# Nanobody mutations against an ester cyclase

The target is an ester cyclase from the SAR202 cluster, possibly a single domain of it.

Target sequence: MSEENKAIARRWNRIFEGQASEADAIIAPNIVYHDAPPGIPAGPEGVKAWAAMFEPLAGMRVEDEFYIAEGDIVIGRFVGKATHSNEFTGVPATGNQISVSGVNIFRISGGKIVEHWVNYDAMGLMQQIGAIPDSG

Starting nanobody, numbered sequentially like the target: QVQLQESGGGLVQAGGSLRLSCAASGSTFGNFDMGWYRQAPGKQRELVAHSFGRDVTYYADSVKGRFTISRDNAKNTVYLQMNSLKPEDTAVYYCNAVRMNPFGGYDEYWGQGTQVTVSS

The two are predicted to dock like this:
Amino acid sequence: MSEENKAIARRWNRIFEGQASEADAIIAPNIVYHDAPPGIPAGPEGVKAWAAMFEPLAGMRVEDEFYIAEGDIVIGRFVGKATHSNEFTGVPATGNQISVSGVNIFRISGGKIVEHWVNYDAMGLMQQIGAIPDSG
Amino acid sequence: QVQLQESGGGLVQAGGSLRLSCAASGSTFGNFDMGWYRQAPGKQRELVAHSFGRDVTYYADSVKGRFTISRDNAKNTVYLQMNSLKPEDTAVYYCNAVRMNPFGGYDEYWGQGTQVTVSS
């Protein structure tokens, strides 16, 4: 159960690497996204839309550092890496390499993700894409 | 401060068309994911259409094939083209703008709404 659930959690990160069809296999229709952008669609289409927001960042890779599972909860620490090669969140491309750590939390039921939380270094992301001196 | 102003609402007969506009001020248009919601009397506000990133759009099932979201960054404006309107589309339509913030969340902004009334 816990190793199966960790395997499902690993596939979440592949969606953000461009494997959007993974969402259809691992996301429950009734998923609750606790930390997603407002206006995100329900179900598997939600994470596909969320991943699309990061499309301007070239070469997105999400490295799985480690996973912890207990019961139906999986916690996974990750590092997201990309290149700021396009305008992103209104900030012109810098060419900077981006490396941002975070933690995903999943509740998994029946082999599908039914709840998702995330915390990540958003300040670090903004600093890295805004290597413009007035950001910090 | 971001401010959103909707326009283009009004009264139209069933089968007709309207184009809603939402003009943004106080920030550049290109740094938001933009969308449209609607609220009929006595009902909860519902998502109608939303754009994400460059190429991803979502439409509620009830409006697919009839409504189209588009944007003109030079005018800082997002549009909702509404065709083949039905009485069930009668609602106040709200523009919505969302962007990532440095604290790991999202800033969300709303327009004041524009009334669309579709008569049978």

All structures here are models, and the effects on binding are estimates that no experiment has tested.

## CDR2 and CDR3

Round 1 makes the mutation F52→Y in the binder's CDR2, where phenylalanine rests against target G39, I40 and M53. The variant is predicted to bind better and becomes the running best. Y52 hydrogen-bonds to the backbone of target G39 and contacts P41, A49 and M53, although binder P102 loses its hold on target M123 and M126. The hydroxyl probably helps by anchoring the ring to an exposed loop backbone.

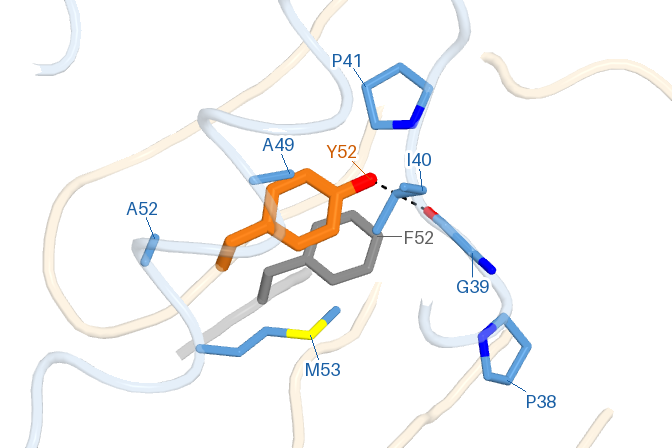
F52→Y beside target G39, P41, A49 and M53, with the old side chain gray, the new one orange and target residues blue. Only one of the repeated predictions is pictured each time, with dashes for its possible hydrogen bonds; the description keeps to bonds found in a majority of the models.

Round 2 combines G53→L in CDR2 with V98→W in CDR3. The glycine grazes target A52 and E55, and the valine lies against target P38. The predicted effect is strongly negative, so both are discarded. W98 spreads over target P37, P38, G39 and M53, while L53 finds no stable partner. Either larger side chain could be crowding the interface.

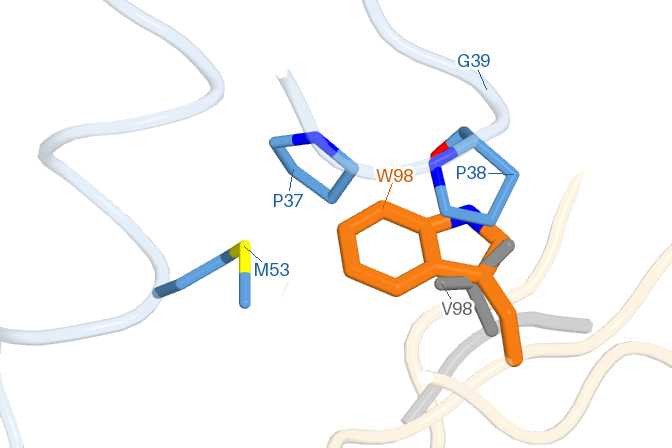
V98→W with target P37, P38, G39 and M53.

Round 3 introduces G104→D at a CDR3 position only loosely touching target Y120, A122 and M126. It is predicted to be neutral and is not kept. The aspartate makes no lasting contact, so its charge apparently has nothing to pair with.

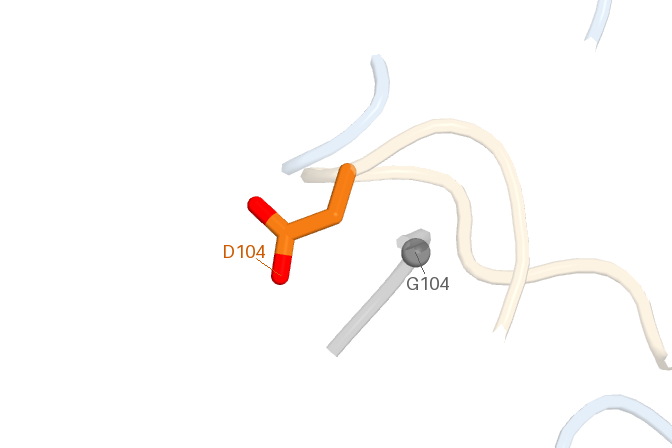
G104→D, with the old binder overlaid on the new pose and no target residue near enough to draw.

In round 4, Y58→F removes the hydroxyl from a CDR2 ring lying against target P41 and E45. Predicted binding is essentially unchanged, and tyrosine stays. Phenylalanine keeps both contacts, suggesting that the ring does the work here.

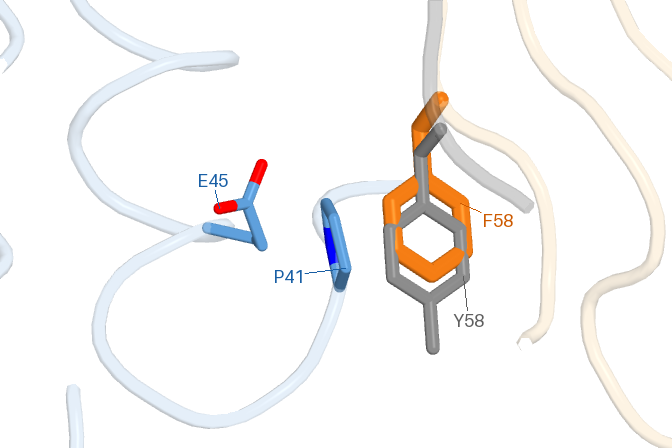
Y58→F with target P41 and E45.

Round 5 pairs two CDR3 mutations, P102→M and Y106→F. The proline now only brushes target M126, A131 and I132, and the tyrosine covers target P37 and P38. By the score the variant is level with the running best, which stands. M102 meets target I132, and F106 still covers both prolines, whose nonpolar rings suit an aromatic face with or without a hydroxyl.

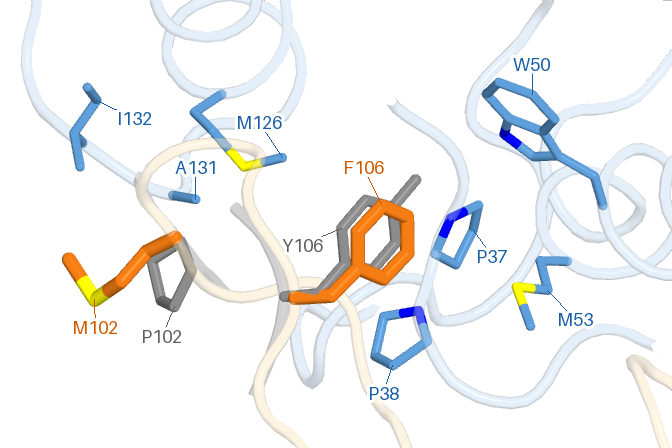
P102→M and Y106→F near target P37, P38, M126 and I132.

## CDR1 and CDR2

Round 6 tests T28→K in CDR1, where threonine has no regular contact with the target. The predicted effect is negligible, and the mutation is set aside. Lysine also finds no partner, which may explain the indifference.

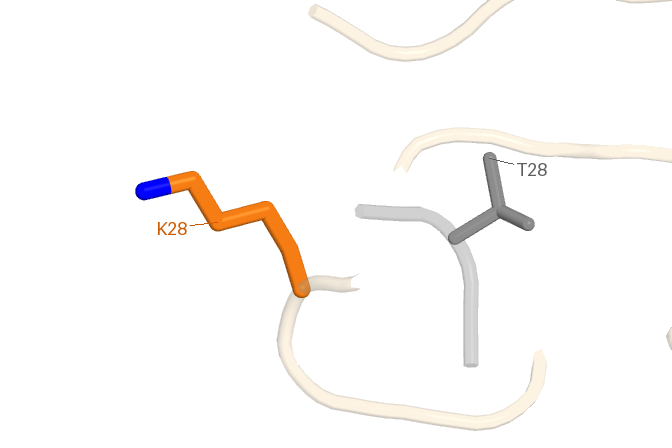
T28→K, with the old binder overlaid on the new pose and no target residue within drawing range.

Round 7 makes G30→P in CDR1 and Y58→D in CDR2. G30 skims target E87, while Y58 contacts target P41 and E45. This variant is predicted to bind worse and is dropped. P30 remains marginal, and D58 keeps P41 but loses E45. Trading a ring for a carboxylate near a glutamate is plausibly unfavorable, though the proline's stiffening of CDR1 could also contribute.

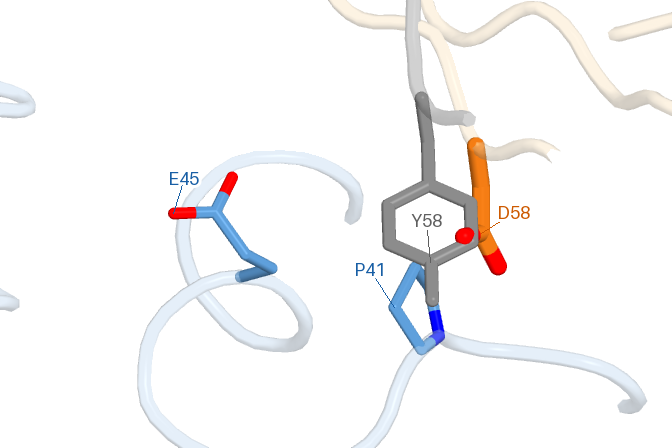
Y58→D with target P41 and E45.

Round 8 changes only G53→I, at the binder glycine close to target A52 and E55. The mutation is predicted to be strongly deleterious and is rejected. Isoleucine hardly reaches target P56, while binder R54 loses its salt bridge to target E55 and binder D33 leaves target M53. CDR2 may need glycine's small size or backbone freedom to sit against this helix.

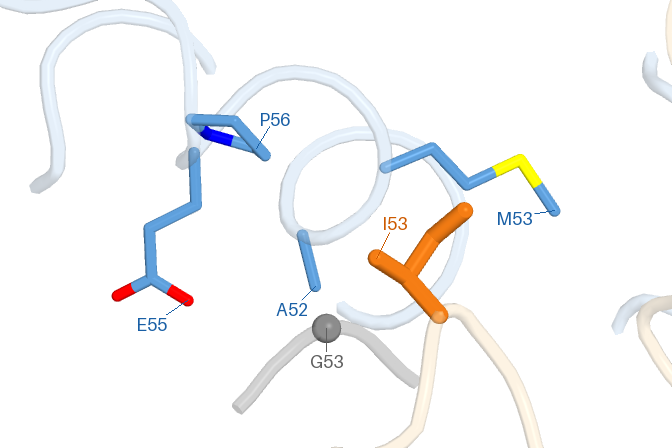
G53→I with target A52, M53, E55 and P56.

Round 9 alters neighbors in CDR1, G30→S and N31→A. The glycine lies at the edge of target E87, and the asparagine hydrogen-bonds to that residue's backbone. The pair is superior by the score and enters the running best. S30 now hydrogen-bonds to E87, and A31 sits against target T89. A small polar group beside a methyl seems to fit this loop, but their contributions cannot be separated.

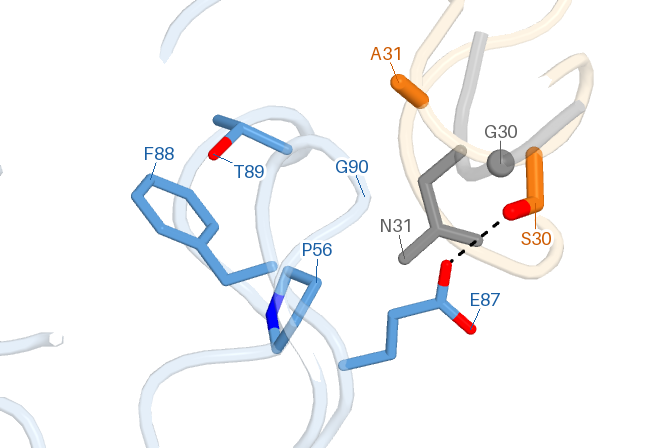
G30→S and N31→A with target E87, F88, T89 and G90.

## Aromatic positions across the three loops

Round 10 combines Y52→R in CDR2 with F103→Y and Y106→S in CDR3. Y52 bonds to the target G39 backbone and contacts P41, A49 and M53; F103 touches target M123; Y106 covers target P37 and P38. The variant is far inferior by the score and is abandoned. It cannot be placed reliably on the target, so its contacts are unknown. Removing two rings from largely nonpolar surfaces is a likely cause, though no single mutation can be blamed.

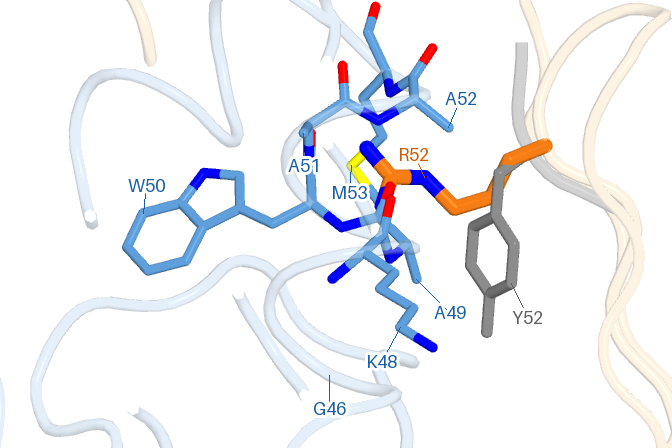
Y52→R near target A49, A52 and M53, with the variant overlaid on the earlier design's pose.

Round 11 makes T28→K, R54→Y and F103→R, one in each CDR. T28 lightly touches target E87 and G90, R54 forms a salt bridge with target E55 and a hydrogen bond with N86, and F103 rests on target M123. The predicted effect is positive, and all three are carried forward.

K28 meets target G90, Y54 lies against target E55 and P56 with a backbone hydrogen bond to E55, and R103 keeps only a faint contact with M123. Binder R99 also gains a bond to the target T89 backbone, and binder M100 reaches target L125. The new ring may more than repay the lost salt bridge, but its effect is not isolated. T28→K alone was predicted to be neutral on an earlier design.

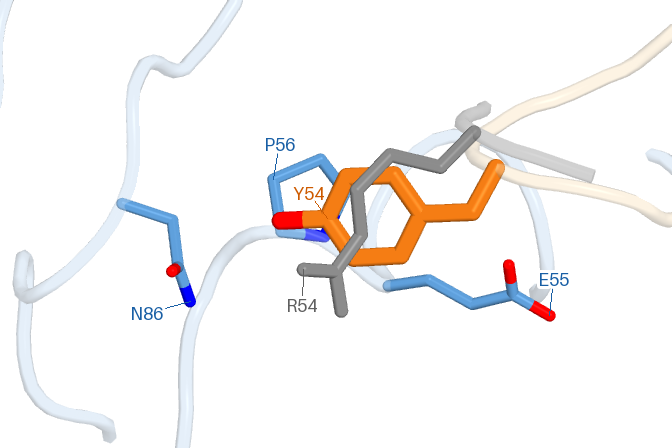
R54→Y with target E55, P56 and N86.

Round 12 tries D33→Y in CDR1, where aspartate touches target M53. The design is predicted to bind worse, so D33 remains. Tyrosine keeps that contact and adds a hydrogen bond to the M53 backbone, but binder L47 separates from target P41 and binder Y58 from target E45. The larger ring may shift the binder, costing more elsewhere than it gains locally.

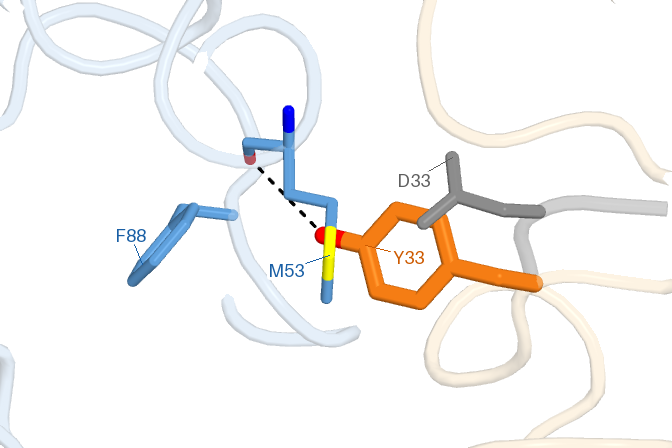
D33→Y with target M53 and F88.

In round 13, Y52→L replaces the binder ring that bonds to the target G39 backbone and lies against G39, A49 and M53. The mutation is predicted to be highly deleterious and is not retained. Leucine contacts only target I40. Binder P102 regains target M123 and M126, but L47, Y54 and Y58 each lose an interaction. Hydrophobicity alone seems insufficient, as leucine lacks both tyrosine's reach and its hydroxyl.

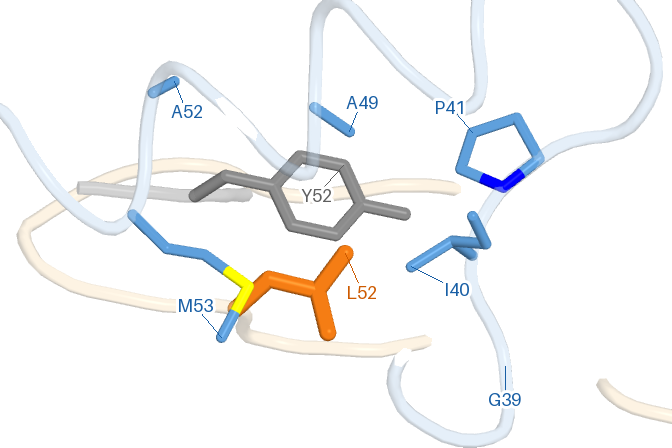
Y52→L with target G39, I40, A49 and M53.

## The rim and the CDR2 turn

Round 14 brings together K28→G in CDR1, H50→F in CDR2 and R103→K in CDR3. K28 rests on target G90, while H50 and R103 just graze target G39 and M123, respectively. The predicted effect is negative, and the running best holds. G28 loses its contact, and F50 and K103 stay peripheral. Binder R99 gives up its hydrogen bond to target T89, and binder M100 leaves target F88. A looser grip on that loop may be responsible, but the mutation behind it is unclear.

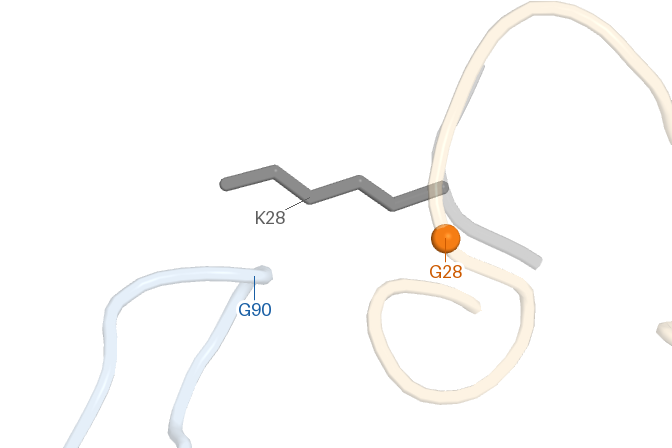
K28→G with target G90.

Round 15 examines D55→W in CDR2, where the binder's aspartate lies near the similarly charged target E55. The variant is inferior by the score, and aspartate stays. W55 removes the charge pairing and makes a backbone hydrogen bond to E55, yet binder M100 loses target L125 and M126. Relieving repulsion with such a bulky residue may disturb nonpolar packing elsewhere.

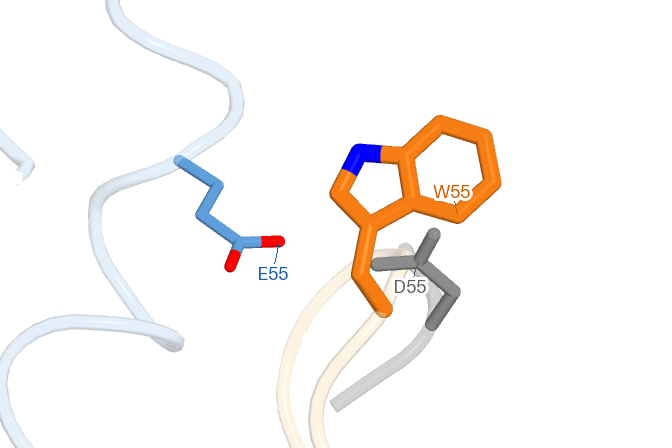
D55→W with target E55.

Round 16 places G53→Q at the binder glycine bordering target A52 and E55. It is predicted to bind much worse and is discarded. Glutamine makes no stable contact, and the hydrogen bonds from binder Y54 to target E55 and binder R99 to target T89 disappear. Polar and nonpolar replacements fare alike, pointing to limited space or a need for glycine's backbone geometry.

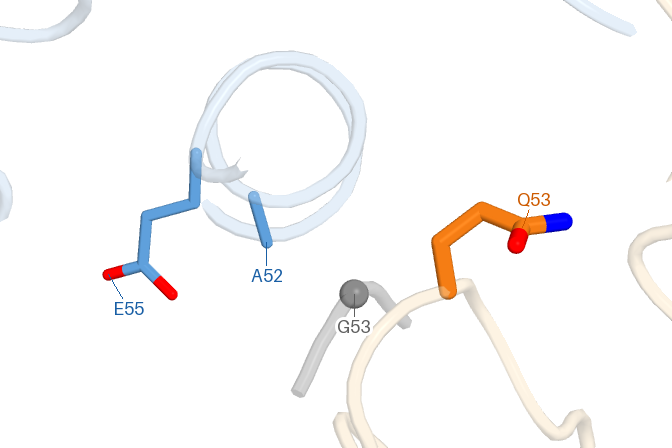
G53→Q with target A52 and E55.

## The resulting interface

The best design comes from round 11 and carries T28→K, G30→S, N31→A, F52→Y, R54→Y and F103→R. It has a confidently modeled interface and is predicted to bind far better than the starting nanobody.

Final sequence: QVQLQESGGGLVQAGGSLRLSCAASGSKFSAFDMGWYRQAPGKQRELVAHSYGYDVTYYADSVKGRFTISRDNAKNTVYLQMNSLKPEDTAVYYCNAVRMNPRGGYDEYWGQGTQVTVSS

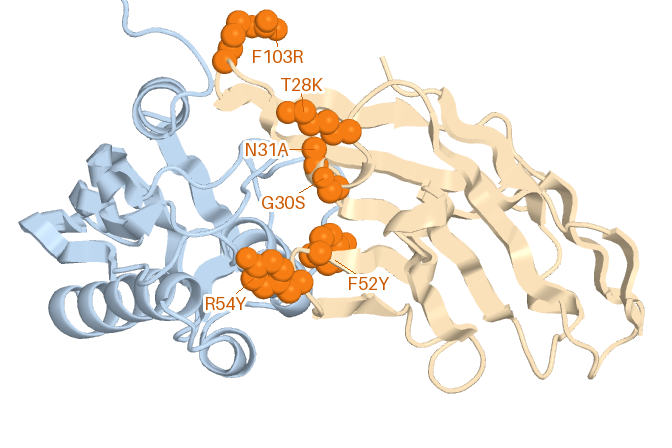
The final complex, with the target pale blue, the binder pale orange and side chains that differ from the start as orange spheres.

The predictions favor a tyrosine at binder position 52, bonding to the target G39 backbone while reaching A49 and M53, followed by glycine at 53. Aromatic rings suit binder positions 58 and 106, over target P41 and P37–P38, and their hydroxyls appear dispensable. Binder M100, never varied, supplies a flexible nonpolar side chain against target F54, F88, L125 and M126.

At the edges, the favored combinations put small S30 and A31 against target E87 and T89, and Y54 over target E55 and P56 together with K28 and R103. The models argue against enlarging binder G53, removing the ring at 52, or adding bulky aromatics at 33 and 55, where a new hydrogen bond comes with lost packing elsewhere.